Side-chain replacements in an antibody against ADP-ribosylation/crystallin J1

This site on bacterial ADP-ribosylation/crystallin J1 mixes aromatic rings with charged and polar groups. A binder has to cover the rings without leaving their polar neighbours cut off from water and short of hydrogen-bond partners.

The target sequence is: MRHDSATTLLYRPVNQAELDLIAASGWLEFPPRLPEQPFFYPVLNEQYAAQIARDWNVPYYGVGYVLRFAVDADYADTFPVQNVGNREHNELWVPAEELAEFNRHIVGQIEVISIFNAE

The starting antibody Fv is: VH: QVQLVQSGAEVKKPGASVKVSCKASGYTFTDFIMNWVRQAPGQGLEWMGDIVADNGITQYDKKFQGRVTMTRDTSISTAYMELSRLRSDDTAVYYCARFLLMDIPPHGMDVWGQGTTVTVSS VL: DIQMTQSPSFLSASVGDRVTITCRASQGDGSGLAWYQQKPEKAPKRLIYAVSNLASGVPSRFSGSGSGTEFTLTISSLQPEDFATYYCQQLSKGTWTFGQGTKLEIK

A model of the two together, with the target as the first chain:
Amino acid sequence: MRHDSATTLLYRPVNQAELDLIAASGWLEFPPRLPEQPFFYPVLNEQYAAQIARDWNVPYYGVGYVLRFAVDADYADTFPVQNVGNREHNELWVPAEELAEFNRHIVGQIEVISIFNAE
Amino acid sequence: QVQLVQSGAEVKKPGASVKVSCKASGYTFTDFIMNWVRQAPGQGLEWMGDIVADNGITQYDKKFQGRVTMTRDTSISTAYMELSRLRSDDTAVYYCARFLLMDIPPHGMDVWGQGTTVTVSS
Amino acid sequence: DIQMTQSPSFLSASVGDRVTITCRASQGDGSGLAWYQQKPEKAPKRLIYAVSNLASGVPSRFSGSGSGTEFTLTISSLQPEDFATYYCQQLSKGTWTFGQGTKLEIK
């Protein structure tokens, strides 16, 4: 068998509101984008997600979460990898209209791996 | 149409305060962060601070900490910036600009108000 | 507490020229940088977000690039309506500071 070669780990920093929607899905999918958000941006590096959760989500929302999830590797490879800062600041740019299909390629559940608080 | 409309020009004496309003329309006000940016004559843009429209949490640049207060009234979709103990070097155009922080990468300030001129002179 | 320094502060160029404006950050720990165009007596207009994303309605002759502490805005073929002052803004750390601006004049 296989191989599963066959998944890529991705990360996403979220606030409480997004986390609640993900939990309501049974930890299976990300919520749709707002009209002002043409892309969904999973990131490839845990430390990058932690930076955003700690340095952005906490100051504005009081709490930040880092999520980890697996996606079929061949499917993830169809999206461009974009570097948006330092060497570790790599992310995928998934068009908002493709997010429903992206969710169907998530393998297993979306996991909370870090929590940052304003205290 | 997404629009930010600011209050009119103000002339103030040193030591006074000014309160500038920014009324939003065409979008859900509480989904965004309102920023305030000023520009002195012939100078560049200077970020002053912001307020989360939903919960009222504020952040100020340290240059203005202690003199600036940012507030909002969600019932009329309006943000306010008040600057106290005015000096002549506070003469500037003051802009509001909305910012969506709920996403990465950050998108910056996509819609700006028309600006409010504040003149501080004796 | 990130300082943004643009160069050049002033630039004069002809219609059709390729123009590059550079922005340097005092430290490189962030993921976001935006570029704005401001014409006289007008509010700024966002051109680029997240280093290289073109804002809606912005002509494709504008592009952004960079990483770490050095970022560029490029206009591939300058047009008469591109006369303006250009600002970068860092959006990676809690005080959303602007560069000092680059004034572009078209001959």
């Amino acid at each position: 068998m296989r191989h599963d070669s066959a998944t890529t780990l991705l990360y996403r920093p979220v606030n409480q509101a997004e986390l609640d929607l993900i939990a309501a899905s049974g930890w299976l999918e990300f919520p749709p984008r707002l009209p002002e958000q043409p892309f969904f941006y999973p990131v490839l590096n845990e430390q990058y997600a932690a930076q955003i959760a700690r340095d952005w989500n906490v100051p504005y929302y009081g709490v930040g979460y880092v999520l980890r999830f697996a996606v079929d590797a061949d499917y993830a490879d169809t999206f461009p990898v974009q570097n948006v800062g330092n060497r570790e600041h790599n992310e995928l740019w998934v068009p908002a209209e493709e997010l429903a299909e992206f969710n169907r390629h998530i393998v297993g559940q979306i996991e909370v791996i870090s929590i940052f608080n304003a205290e | 149409q997404v629009q930010l409309v600011q209050s009119g020009a103000e002339v103030k004496k040193p030591g006074a305060s000014v309160k500038v309003s920014c009324k939003a329309s065409g979008y859900t006000f509480t989904d965004f962060i309102m920023n305030w940016v000023r520009q002195a004559p012939g100078q560049g843009l200077e970020w002053m601070g912001d307020i989360v429209a939903d919960n009222g949490i504020t952040q100020y640049d340290k240059k203005f900490q202690g003199r600036v207060t940012m507030t909002r009234d969600t019932s009329i979709s309006t943000a306010y910036m008040e600057l106290s103990r005015l000096r002549s070097d506070d003469t500037a155009v003051y802009y509001c600009a909305r910012f969506l922080l709920m996403d990465i990468p950050p998108h910056g300030m996509d819609v700006w108000g028309q600006g409010t001129t504040v003149t501080v002179s004796s | 507490d990130i300082q943004m320094t643009q160069s050049p502060s002033f630039l004069s160029a002809s219609v059709g020229d390729r123009v590059t404006i550079t922005c340097r950050a005092s430290q490189g720990d962030g993921s976001g940088l935006a570029w704005y165009q401001q014409k006289p007596e007008k509010a700024p207009k966002r051109l680029i977000y997240a280093v290289s994303n073109l804002a809606s309605g912005v002509p494709s002759r504008f592009s952004g690039s960079g990483s770490g502490t050095e970022f560029t805005l490029t206009i591939s073929s300058l047009q008469p309506e591109d006369f303006a002052t250009y600002y970068c803004q860092q959006l990676s750390k809690g005080t959303w500071t602007f560069g000092q601006g680059t004034k572009l004049e078209i001959k």

All structures and binding outcomes here are computed, not measured. Numbering runs sequentially along each chain and follows no antibody scheme. Antibody residues are marked heavy or light, and all others belong to the target. Each variant is compared with the parent sequence, the best design up to that point.

The first replacement is L to Y at light position 91, in CDR-L3, where leucine only grazes target W56. Predicted binding is improved, and this becomes the parent sequence. The tyrosine lies against D55, W56 and Y60 and hydrogen bonds to the D55 backbone. A broad ring with a polar tip probably suits this helical patch because it can meet both aromatic side chains and exposed backbone.

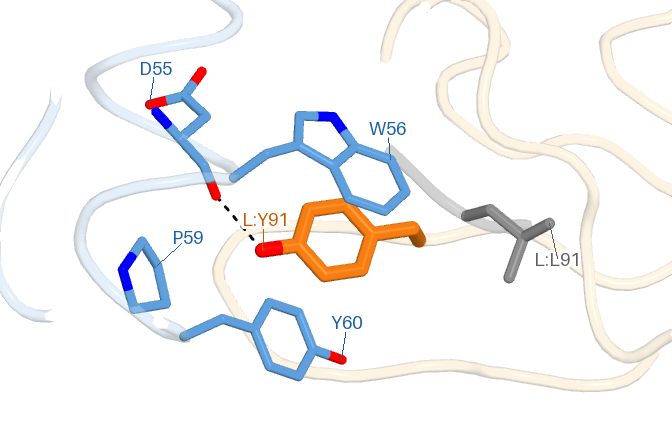
L to Y at light position 91 beside target D55, W56 and Y60, with the old side chain gray, the new one orange and target residues blue. Here and below, any dashes link polar atoms that lie close in one sampled model; the text counts only contacts that most of the models share.

The next variant combines Y to M at light position 91 with K to H at light position 93. The tyrosine holds the contacts just described, while the lysine skims D55. By the model, this variant is less likely to bind. Methionine keeps only the packing against W56, and histidine stays marginal. Losing the ring and its hydroxyl is a plausible cause, though the replacements are not tested separately.

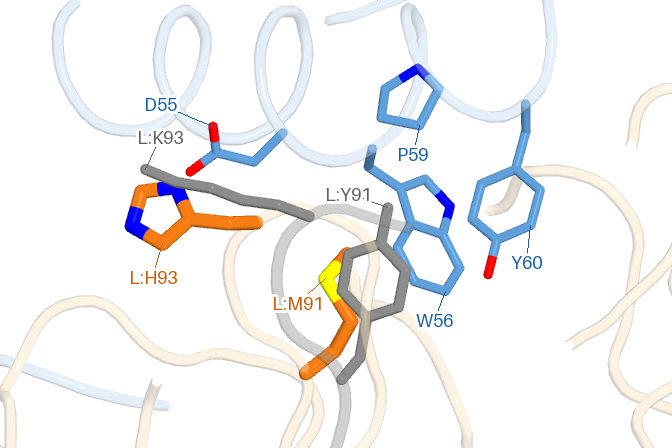
Y to M at light position 91 and K to H at light position 93, near target D55, W56 and Y60.

In CDR-H3, L to A at heavy position 101 shortens a side chain resting on W56, Y60 and Y61. Predicted binding is essentially unchanged, so the parent sequence stays. Alanine hardly reaches the target, which suggests that the leucine's packing adds little or that small shifts elsewhere compensate.

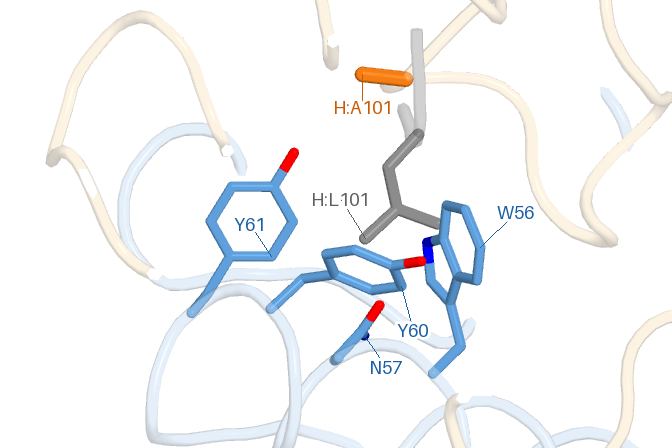
L to A at heavy position 101, near target W56, Y60 and Y61.

D to V at heavy position 31, in CDR-H1, comes with G to Y at light position 94, in CDR-L3. The aspartate sits against L34, and the glycine brushes D55 and P59. Together they reduce predicted binding. Valine touches L34 and E36, tyrosine finds no stable partner, and heavy D103 loses its hydrogen bond to Q37. The added bulk may disturb neighbouring loops, but either replacement could be responsible.

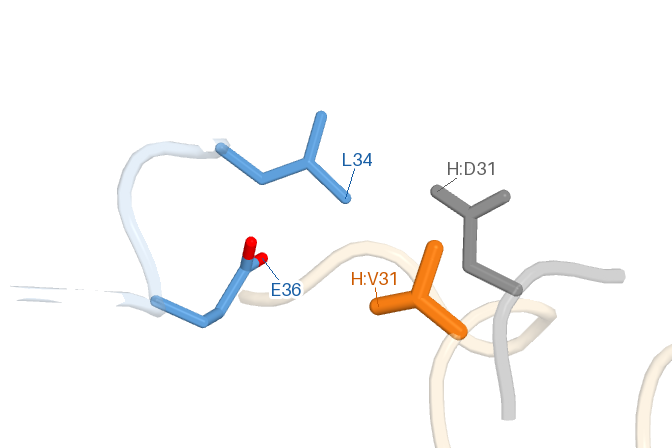
D to V at heavy position 31, near target L34 and E36.

I to G at heavy position 104 removes a CDR-H3 side chain that contacts P13 and I52. The model finds this variant less likely to bind. Glycine makes only faint contact with I52 and W56, so it probably leaves a hydrophobic space unfilled and may also loosen the loop.

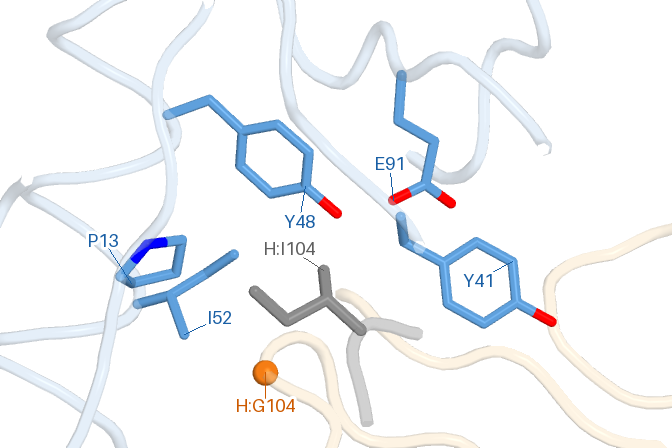
I to G at heavy position 104, near target P13, Y41 and I52.

In CDR-H2, I to D at heavy position 57 is paired with Q to Y at heavy position 59. The isoleucine lies at the fringe of P59, Y60 and Y61, and the glutamine presses against P59 and Y60. Predicted binding is greatly reduced. The model cannot place this antibody reliably, so contacts offer no explanation and neither replacement can be singled out.

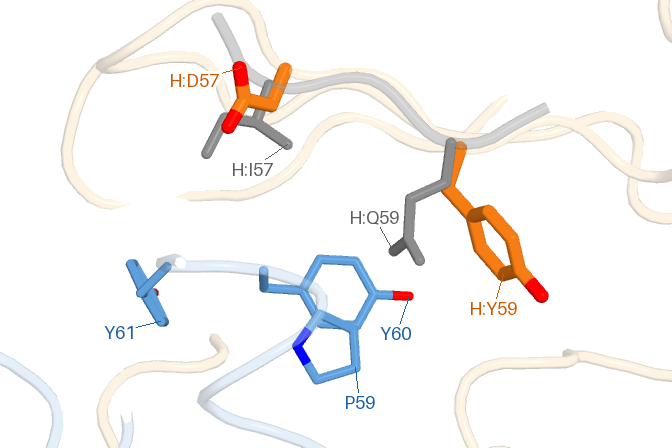
I to D at heavy position 57 and Q to Y at heavy position 59, with target P59, Y60 and Y61.

M to N at heavy position 102 changes a CDR-H3 residue whose backbone hydrogen bonds to R12. The variant is about as likely to bind, by the model, and is not kept. The backbone now bonds to R33 and Q37, apparently an even exchange of polar partners.

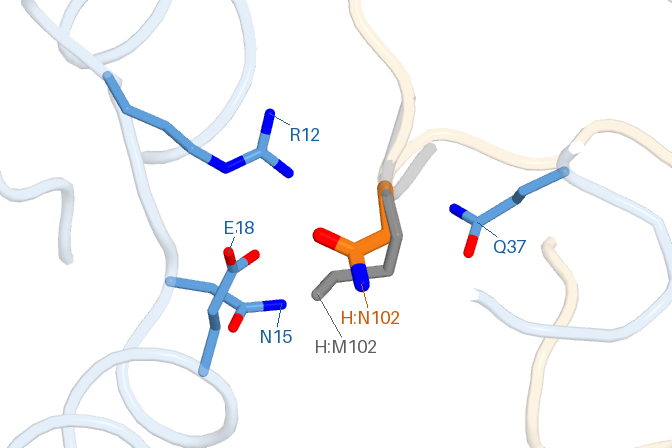
M to N at heavy position 102, near target R12 and Q37.

L to A at heavy position 101 returns, now with S to L at light position 31, in CDR-L1. The heavy-chain leucine covers W56, Y60 and Y61, while the serine scarcely reaches Q51 and W56. Predicted binding improves, and both replacements enter the parent sequence. Light L31 packs against Q51, and the backbone of heavy A101 hydrogen bonds to Y61. Since the alanine alone is neutral, the gain likely comes from light L31 covering the carbon stem of Q51, although it may depend on the pairing.

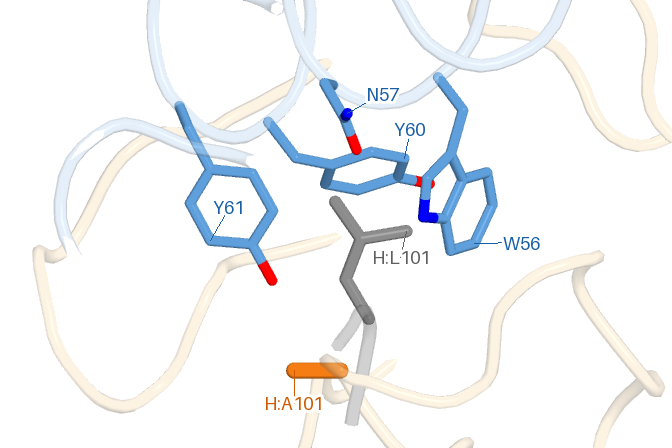
L to A at heavy position 101 in the paired variant, near target W56, Y60 and Y61.

L to H at heavy position 100 alters the CDR-H3 residue lying along E36 and Q37. Here predicted binding is reduced. Histidine keeps the Q37 contact but loses E36. Leucine's nonpolar side chain may fit the methylene groups of these polar residues better than a flat, polar ring does.

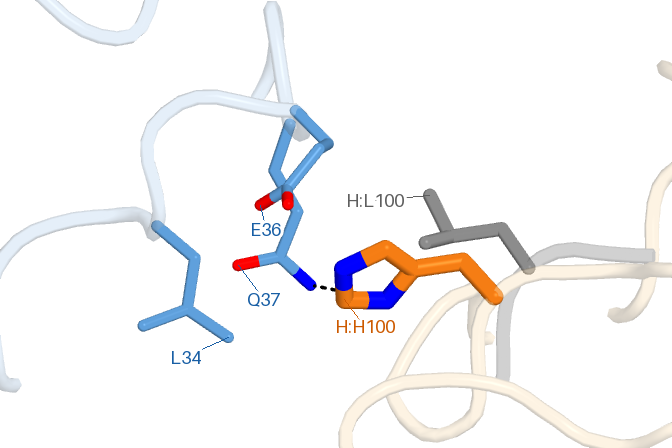
L to H at heavy position 100, near target L34, E36 and Q37.

Q to W at heavy position 59 replaces a glutamine that touches P59 and Y60 and hydrogen bonds to Y60. By the model, binding becomes less likely. Tryptophan still packs against both, but bonds to the P59 backbone instead. Both variants with an aromatic residue here fare worse, which hints at limited room, though the earlier one carries a second replacement.

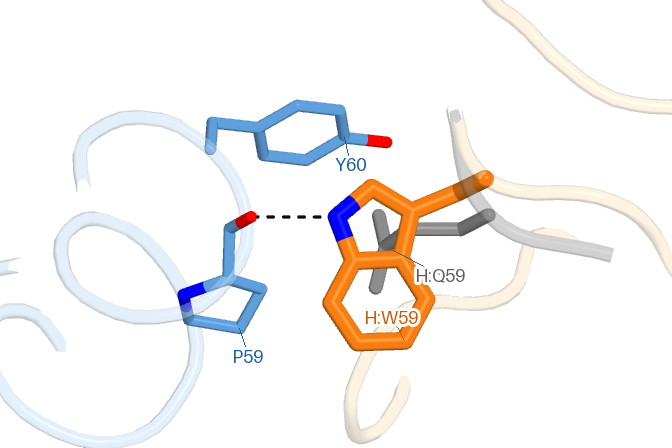
Q to W at heavy position 59, near target P59 and Y60.

F to V at heavy position 99 exchanges a CDR-H3 ring that contacts W56 and Y60 for a small branched side chain. Predicted binding is improved, and the valine is carried forward. It only grazes W56, but heavy I33 now reaches that ring and light A50 meets W93. The smaller residue may let the surrounding loops settle closer, since its own contacts do not explain the gain.

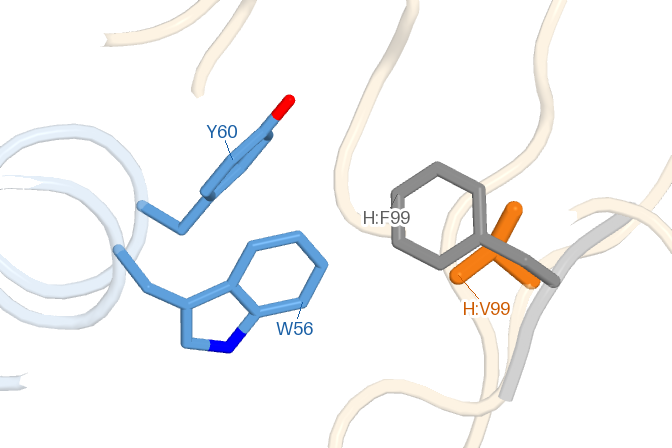
F to V at heavy position 99, near target W56 and Y60.

V to A at heavy position 52, in CDR-H2, accompanies N to H at light position 53, in CDR-L2. The valine touches Y60 and the asparagine W93. With predicted binding about the same, neither is adopted. Alanine nearly loses Y60, while histidine spans F39, Y41 and W93, so a loss and a gain may cancel.

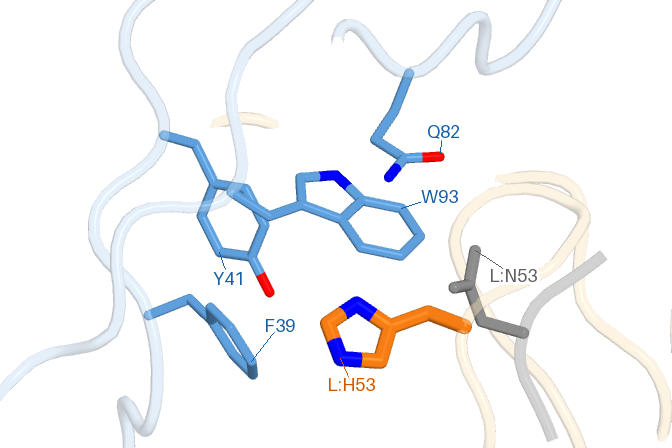
N to H at light position 53, near target F39, Y41 and W93.

P to R at heavy position 106 puts a charge where a CDR-H3 proline rests on W56. The model sees no real change in binding, and the proline stays. Arginine lies against Y41 and forms a salt bridge with E91. The cost of stripping water from those charges, along with the lost W56 contact, may offset the attraction.

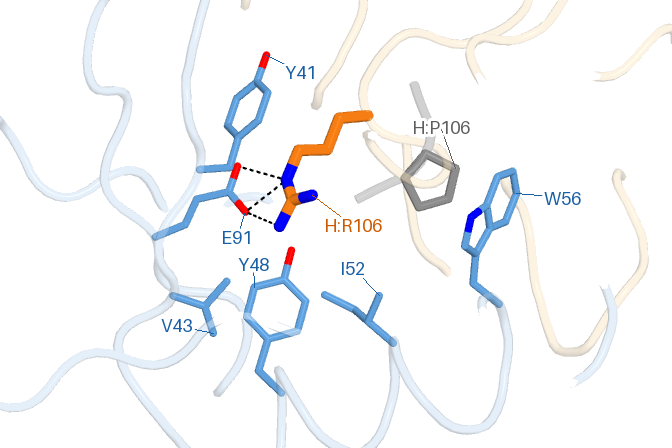
P to R at heavy position 106, near target Y41, W56 and E91.

I to L at heavy position 33 moves the branch of a CDR-H1 side chain that touches W56 and Y60. Predicted binding is unchanged, as is the parent sequence. Leucine contacts the same rings, suggesting that either aliphatic shape serves.

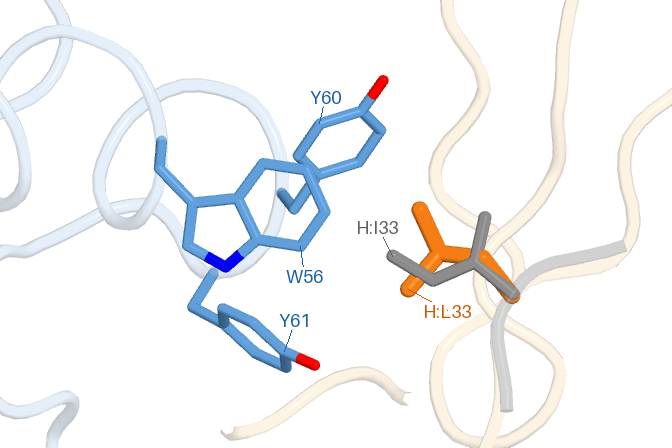
I to L at heavy position 33, near target W56 and Y60.

I to L at heavy position 57 is combined with G to I at light position 28, in CDR-L1. The old isoleucine skirts P59, Y60 and Y61, and the glycine backbone hydrogen bonds to N86. This pair leaves predicted binding level and is not retained. Heavy L57 packs against Y61, and light I28 adds packing on N86 while keeping the backbone bond. These contacts may be too exposed to matter much.

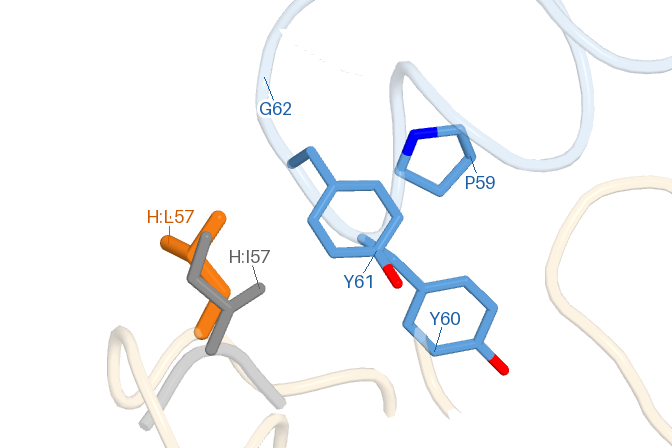
I to L at heavy position 57, near target P59, Y60 and Y61.

The best design overall carries L to Y at light position 91, S to L at light position 31, L to A at heavy position 101 and F to V at heavy position 99. Its interface is modelled with confidence, and its predicted binding is greatly improved over the start.

Its sequence is: VH: QVQLVQSGAEVKKPGASVKVSCKASGYTFTDFIMNWVRQAPGQGLEWMGDIVADNGITQYDKKFQGRVTMTRDTSISTAYMELSRLRSDDTAVYYCARVLAMDIPPHGMDVWGQGTTVTVSS VL: DIQMTQSPSFLSASVGDRVTITCRASQGDGLGLAWYQQKPEKAPKRLIYAVSNLASGVPSRFSGSGSGTEFTLTISSLQPEDFATYYCQQYSKGTWTFGQGTKLEIK

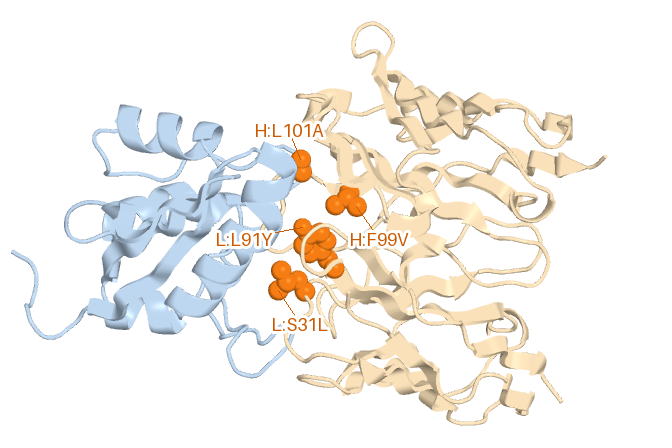
The final complex, with the target pale blue, the antibody pale orange and side chains that differ from the start as orange spheres.

The predictions favor a binder that surrounds target W56 and Y60 without crowding them. That means tyrosine at light position 91, an aliphatic residue at heavy position 33 and valine rather than phenylalanine at heavy position 99, with heavy D50 hydrogen bonding to Y60. Alanine suffices at heavy position 101. Around this centre, they favor nonpolar side chains: heavy I104 against P13 and I52, heavy L100 along E36 and Q37, and light L31 on Q51. They argue against glycine at heavy position 104, histidine at heavy position 100 and large rings at heavy position 59, while an added salt bridge or extra packing at the edge need not bring any predicted gain.